# Side-chain swaps in a minibinder against TorD

The target was the molecular chaperone TorD from Gammaproteobacteria.

Target sequence: MGGLLGLPGDESLPLLEELSRRHPWLAPAVAELSALPLDQWQGEYTRLFVNDRPRTRCPPFESAYRGGSMDGPAGTEVAALYRRAGLGAEAMPPDYLGTELECAAFLLERGETALLRELRREHLARWVPRFATDLREAAGLRLYRLLGERLALLFDGDGGAA

Starting binder, 92 residues: DGRFTPFISFNWQLPDSDNYMWIFFFEDADGNVYYVSVEVSEDEYENAEGTTVEVEDEDGNTYTVYVPFGVDYSPDDYKRLRKVQKKKLRRV

Predicted structure:
Amino acid sequence: MGGLLGLPGDESLPLLEELSRRHPWLAPAVAELSALPLDQWQGEYTRLFVNDRPRTRCPPFESAYRGGSMDGPAGTEVAALYRRAGLGAEAMPPDYLGTELECAAFLLERGETALLRELRREHLARWVPRFATDLREAAGLRLYRLLGERLALLFDGDGGAA
Amino acid sequence: DGRFTPFISFNWQLPDSDNYMWIFFFEDADGNVYYVSVEVSEDEYENAEGTTVEVEDEDGNTYTVYVPFGVDYSPDDYKRLRKVQKKKLRRV
Repeated sequence: MGGLLGLPGDESLPLLEELSRRHPWLAPAVAELSALPLDQWQGEYTRLFVNDRPRTRCPPFESAYRGGSMDGPAGTEVAALYRRAGLGAEAMPPDYLGTELECAAFLLERGETALLRELRREHLARWVPRFATDLREAAGLRLYRLLGERLALLFDGDGGAA
Repeated sequence: DGRFTPFISFNWQLPDSDNYMWIFFFEDADGNVYYVSVEVSEDEYENAEGTTVEVEDEDGNTYTVYVPFGVDYSPDDYKRLRKVQKKKLRRV
């Protein structure tokens, strides 16, 4: 899931096609994107997540939803959590959505239930529902609408596979 | 000059404020990636083509870099972003 929220490239459609075999709810996105030039897909990504006039529609950072400042407590807290898990954020800020989700997957795979619960309760659940709402409202492509729906379901109950 | 190459930026509006947060990403000559965040007023965003930020290198030296608010992203800029997004966490 986190990889689909990054800037699409030439490998992205084949990857999405592969994922759709395990996740049939992605099939409408594959159909639409198969007919779309990559640069139009990239333009949608930039409009949604990077910057737009007057502002980004769906900023993919916890700080954008919890205080607005990059040097606020959200980034500091989640970076400390990563260190407790034996991890460190690399080039993207620690509160980037993709980074938090990658850590969640790592903790799940390792059976680190307490840290996973802390990451979910103190970070992901505090902002991802709002991000998902923004994404569903702003998305022009089915991929991003479907991802927004899936992210929202992830925090509504126990029905989703992540 | 040419020490840091800006390649992508993100922005959002701060809650209960007319100000914006901007995060600028840079690559140095060695391929190291940096980001700097700065608060930008609505007046500055409306009336200027960009802003200046301070970037600190590995030795602690500080440089002032001009960055535009509107950028055309090149294929190289997109390649840099994709590279950064692939390597989010490392083992320590």

Every structure and every effect on binding described here was computed, and none was measured.

## 1. N11F

In the binder's first strand, N11 paired its backbone with target V50, lay against target N51 and hydrogen-bonded to target T56 through both side chain and backbone. The predicted verdict on N11F was neutral for binding, so the starting design remained the reference, the best design so far.

Phenylalanine gave up the side-chain hydrogen bonds but kept the backbone ones and added contact with target D52. This suggested that the main chain mattered more here than the amide.

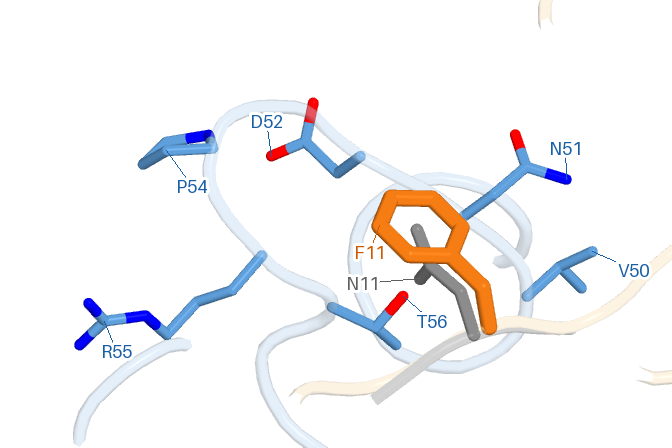
Binder swap N11F beside target V50, N51, D52 and T56, with the old side chain in gray, the new one in orange and target residues in blue. Throughout, dashed lines are the polar contacts of just the one model drawn; the text counts only contacts that most of the models share.

## 2. I8V

Binder I8, in the same strand, rested against target V50. The I8V candidate was predicted to preserve affinity and was not carried forward.

The shorter valine only grazed V50, so that contact probably contributed little.

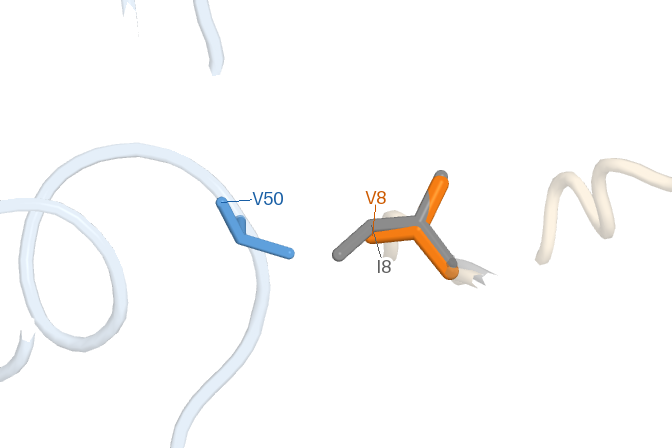
Binder swap I8V next to target V50.

## 3. R91P

Near the binder's C terminus, R91 lay against target F106, close to the like charge of target R110. R91P was judged equivalent to the reference in predicted binding and was set aside.

Proline left both neighbors and only brushed target G86 and L87. Lost packing and relief from repulsion may have canceled, or neither may have mattered much.

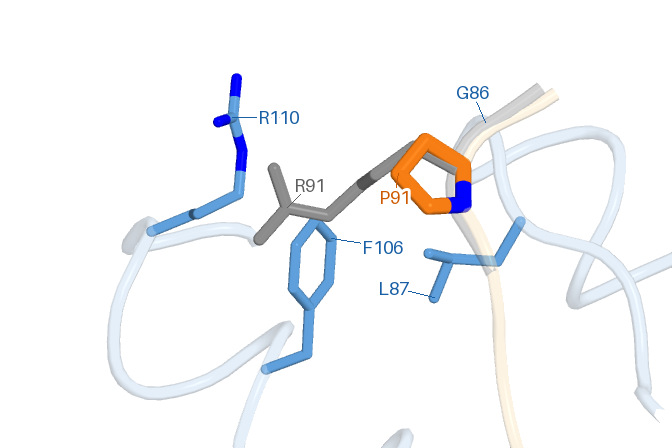
Binder swap R91P with target G86, L87, F106 and R110.

## 4. L14F

Binder L14, in the loop after the first strand, made only marginal contact with target G68. The predicted effect of L14F was favorable, and this candidate became the reference.

The ring settled against target G68 and S69. Glycine leaves its backbone exposed for a flat side chain to cover, which may explain the gain without implying that the position required an aromatic residue.

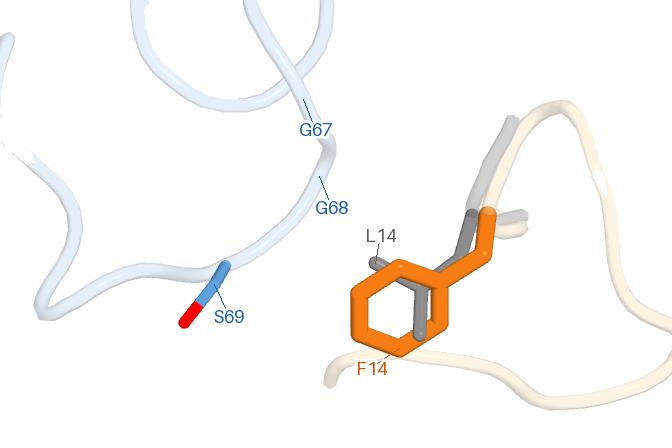
Binder swap L14F beside target G67, G68 and S69.

## 5. N11L and F25L

This candidate combined N11L, at the strand residue bonded to target V50 and T56, with F25L in the second strand, where the ring lay on target M92 and P93. The verdict was that the pair would be expected to destabilize binding, and neither swap was kept.

Binder L11 retained the backbone bonds, while binder L25 lost target P93 and scarcely reached M92. Since position 11 had tolerated phenylalanine, reduced hydrophobic cover at position 25 was the likelier cause, though neither swap was tested alone.

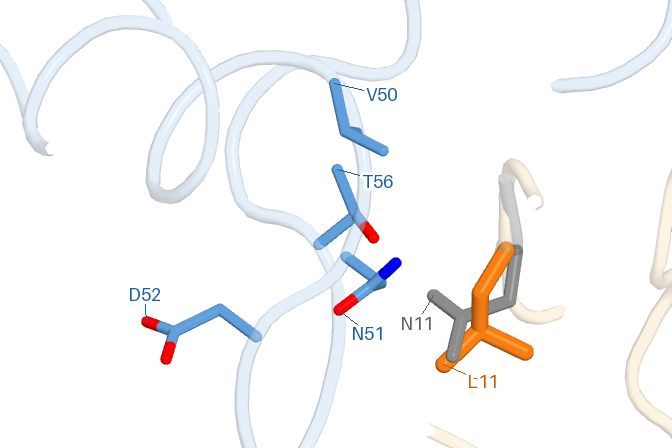
Binder swap N11L with target V50, N51, D52 and T56.

## 6. F10T and Y35L

F10T replaced a first-strand ring nestled among target F49, V50, P60, F61 and M92, and Y35L replaced a third-strand ring resting on target P93. Together they were predicted to lower affinity sharply, and the reference stood.

Binder L35 still reached P93. Threonine hydrogen-bonded to target T56 and the V50 backbone but kept only F61 as a packing partner, and neighboring binder N11 lost its backbone pairing with V50. A small polar residue probably could not fill this hydrophobic pocket, although Y35L may have shared the blame.

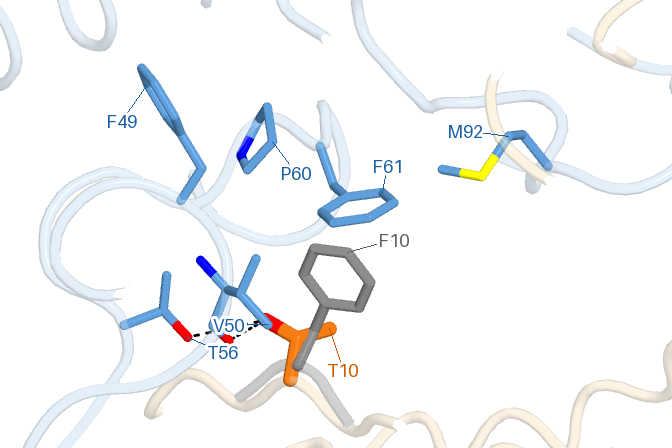
Binder swap F10T among target F49, V50, T56, P60, F61 and M92.

## 7. S9F

Binder S9, in the first strand, hydrogen-bonded to target N51 through both its hydroxyl and its backbone. Against the reference, S9F was judged worse in predicted binding and was dropped.

Phenylalanine kept the backbone bond and leaned on N51, but could not replace the hydroxyl's bond. Binder F10 also lost contact with target P60, and binder Y20 with target R55, so the bulky ring may have disturbed the fit around it.

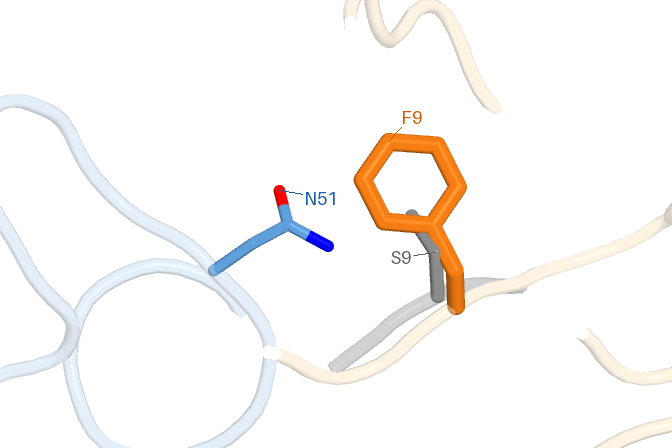
Binder swap S9F next to target N51.

## 8. V71N

Binder V71 sat in a loop against target N51. The effect of V71N on computed binding was favorable, making this candidate, which also carried L14F, the reference.

Asparagine stayed against N51, added a hydrogen bond to its backbone and reached target T46. Supplying a polar partner to that backbone probably accounted for the gain. Binder S9 lost its side-chain bond to N51 in the same model, which suggested that bulk, more than the missing hydroxyl, had been the trouble with S9F.

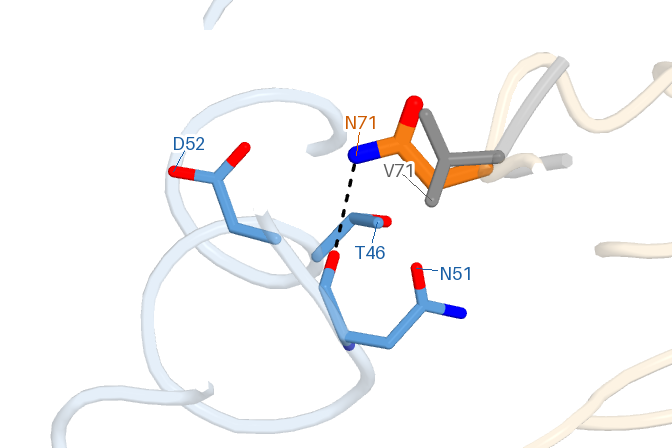
Binder swap V71N with target T46, N51 and D52.

## 9. K88S

In the loop after the binder's second helix, K88 paired its backbone with target E90, lay along target Y96, G98 and T99, and formed a salt bridge with target E102. K88S drew a neutral verdict for predicted binding, and lysine stayed in the reference.

Serine kept the backbone pairing, touched target M92 and hydrogen-bonded to T99 and E102. These short-range bonds apparently compensated, so the positive charge seemed dispensable.

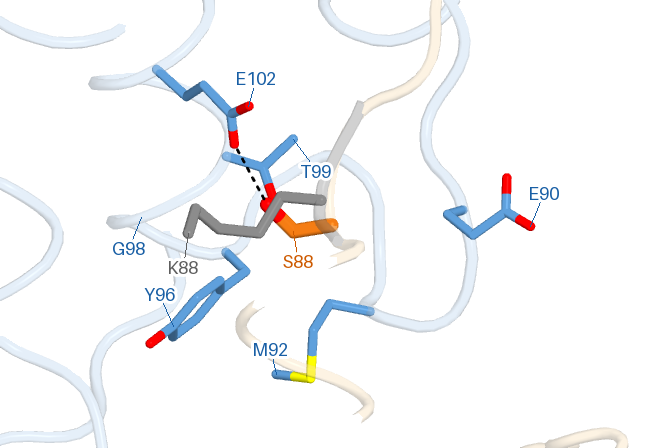
Binder swap K88S among target E90, M92, Y96, G98, T99 and E102.

## 10. F14Q and K88V

F14Q removed the loop ring lying on target G68 and S69, while K88V removed the lysine that ran past target Y96 and T99 to E102. The candidate was predicted to enhance affinity, and both swaps entered the reference.

Binder Q14 only skimmed G68. Binder V88 kept the backbone pairing with target E90 and fitted against target M92, Y96, T99 and E102, while binder S9 regained its bond to target N51. A compact hydrophobic side chain plausibly suited the methionine and tyrosine around position 88, but neither swap was isolated, and the contacts did not explain why losing the ring at position 14 was tolerated.

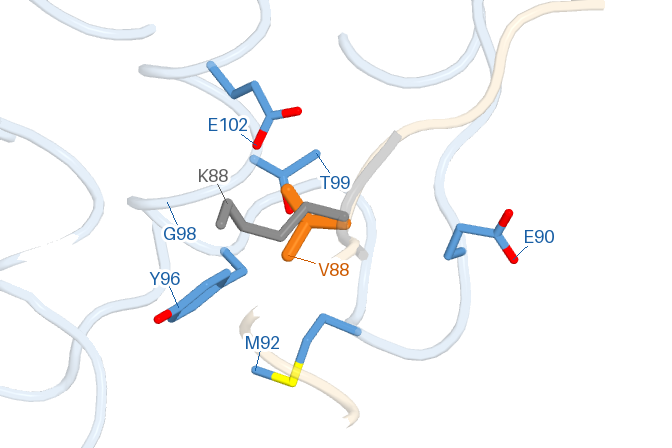
Binder swap K88V among target E90, M92, Y96, G98, T99 and E102.

## 11. F10D and V88L

F10D put a carboxylate where the binder's ring met target F49, V50, P60, F61 and M92. V88L enlarged the residue lying against target M92, Y96, T99 and E102. Predicted binding was judged far worse than that of the reference, and both swaps were discarded.

Leucine kept most of valine's contacts, trading E102 for target G98. Aspartate hydrogen-bonded to target T56 but lost F49, P60 and M92, and binder N11 again lost its backbone pairing with V50. The resemblance to the F10T candidate pointed to position 10, where burying a charge should be costly, though an effect of V88L could not be excluded.

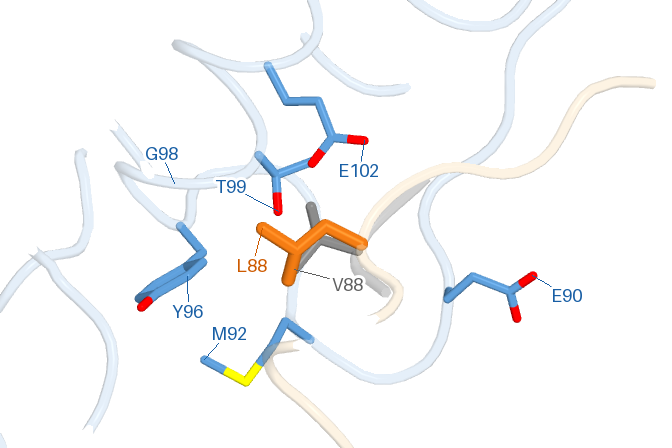
Binder swap V88L among target E90, M92, Y96, G98, T99 and E102.

## 12. F25P and Y78S

F25P changed the strand residue covering target M92 and P93. Y78S changed a second-helix residue that lay against target L7 and Q42 and hydrogen-bonded to target T46. Their joint effect on predicted binding was strongly detrimental, and the reference was unchanged.

Proline made no lasting contact with the target, and serine kept only a faint one with L7. Two aromatic contact patches were thus stripped at once, and proline, lacking a backbone NH, may also have strained the binder's sheet. The share of each swap remained unknown.

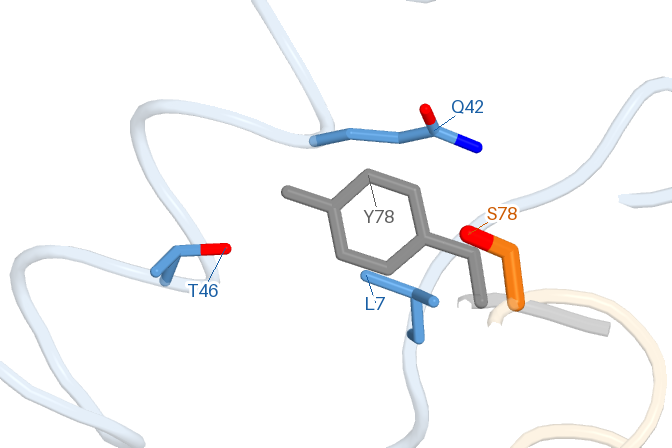
Binder swap Y78S with target L7, Q42 and T46.

## 13. V92Q

The binder's terminal V92 paired its backbone with target G86 and touched target G86 and L87. The predicted verdict on V92Q was neutral, and it was not adopted.

Glutamine held the same backbone bond while lying against target L87 and G88. The main chain probably did most of the work at this position.

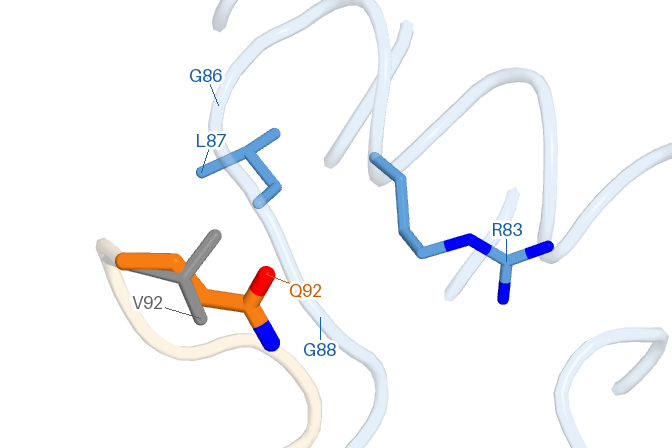
Binder swap V92Q with target R83, G86, L87 and G88.

## 14. R90E

In the binder's last strand, R90 paired its backbone with target G88, touched target G88 and E90, and hydrogen-bonded to the backbone of target A89. R90E was expected to preserve affinity and did not displace the reference.

The pairing with G88 survived, but glutamate sat near the like charge of target E90, which also lost its salt bridge to binder K87. Tolerance of this reversal suggested that these charges contributed little, perhaps because water screened them.

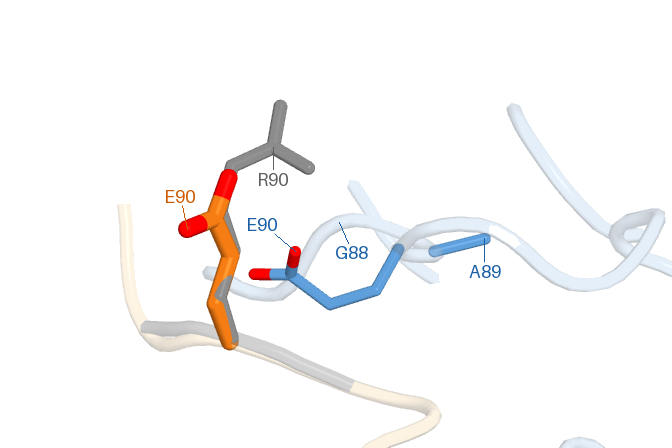
Binder swap R90E beside target G88, A89 and E90.

## 15. V84A and V92I

V84A shortened a second-helix residue touching target A91 and M92, and V92I enlarged the terminal residue next to target G86 and L87. The candidate was judged equivalent to the reference in modelled binding, and neither swap was retained.

Alanine kept contact with M92 but lost A91. Isoleucine kept the backbone bond to G86 and also reached target R83. The two changes may have been individually minor or may have offset each other.

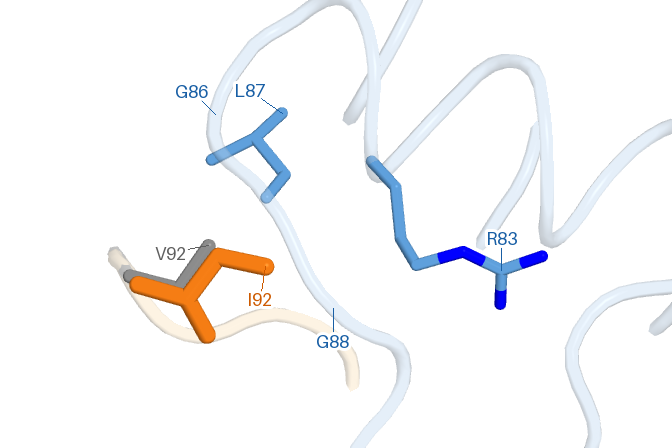
Binder swap V92I with target R83, G86, L87 and G88.

## The resulting design

The best design overall was candidate 10, which differed from the start by L14Q, V71N and K88V. Its predicted binding was far better than that of the starting design, and its interface was modelled with confidence.

Final binder: DGRFTPFISFNWQQPDSDNYMWIFFFEDADGNVYYVSVEVSEDEYENAEGTTVEVEDEDGNTYTVYVPFGNDYSPDDYKRLRKVQKKVLRRV

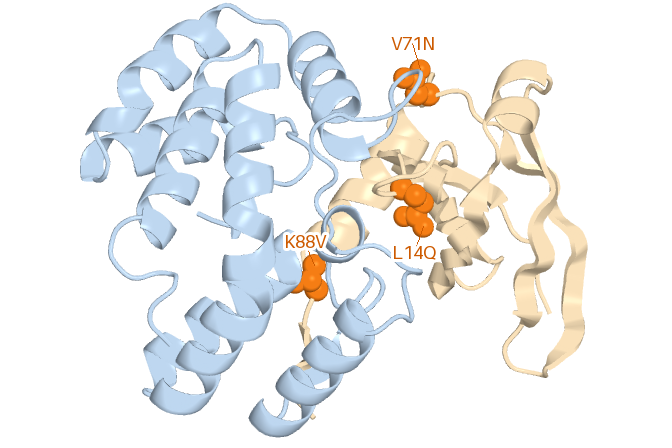
The final complex, with the target in pale blue, the binder in pale orange and the side chains that differ from the start as orange spheres.

## What the predictions favored against TorD

The predictions favored a large hydrophobic side chain at binder position 10, where phenylalanine filled the pocket of target F49, V50, P60, F61 and M92. They also favored keeping binder F25 over target M92 and P93, and binder Y78 against target L7, Q42 and T46. Every candidate that replaced one of these rings fared worse, although always with a second swap present. Binder W12, Q85 and L89 made extensive contacts too, but were never varied.

Around target N51, the preference was for modest polar side chains: serine at binder position 9 and asparagine at 71. At binder position 88, valine belonged to the best combination, and a salt bridge to target E102 appeared unnecessary. Position 14 showed no settled preference, since phenylalanine helped alone and glutamine was part of the best design.

Backbone pairing, from binder positions 11, 88, 90 and 92 to target V50, E90, G88 and G86 respectively, persisted through varied side chains, and binder positions 8 and 91 tolerated the swaps tried. The predictions argued mainly against small polar or charged residues at binder position 10, bulk at position 9, and loss of the aromatic cover at positions 25 and 78.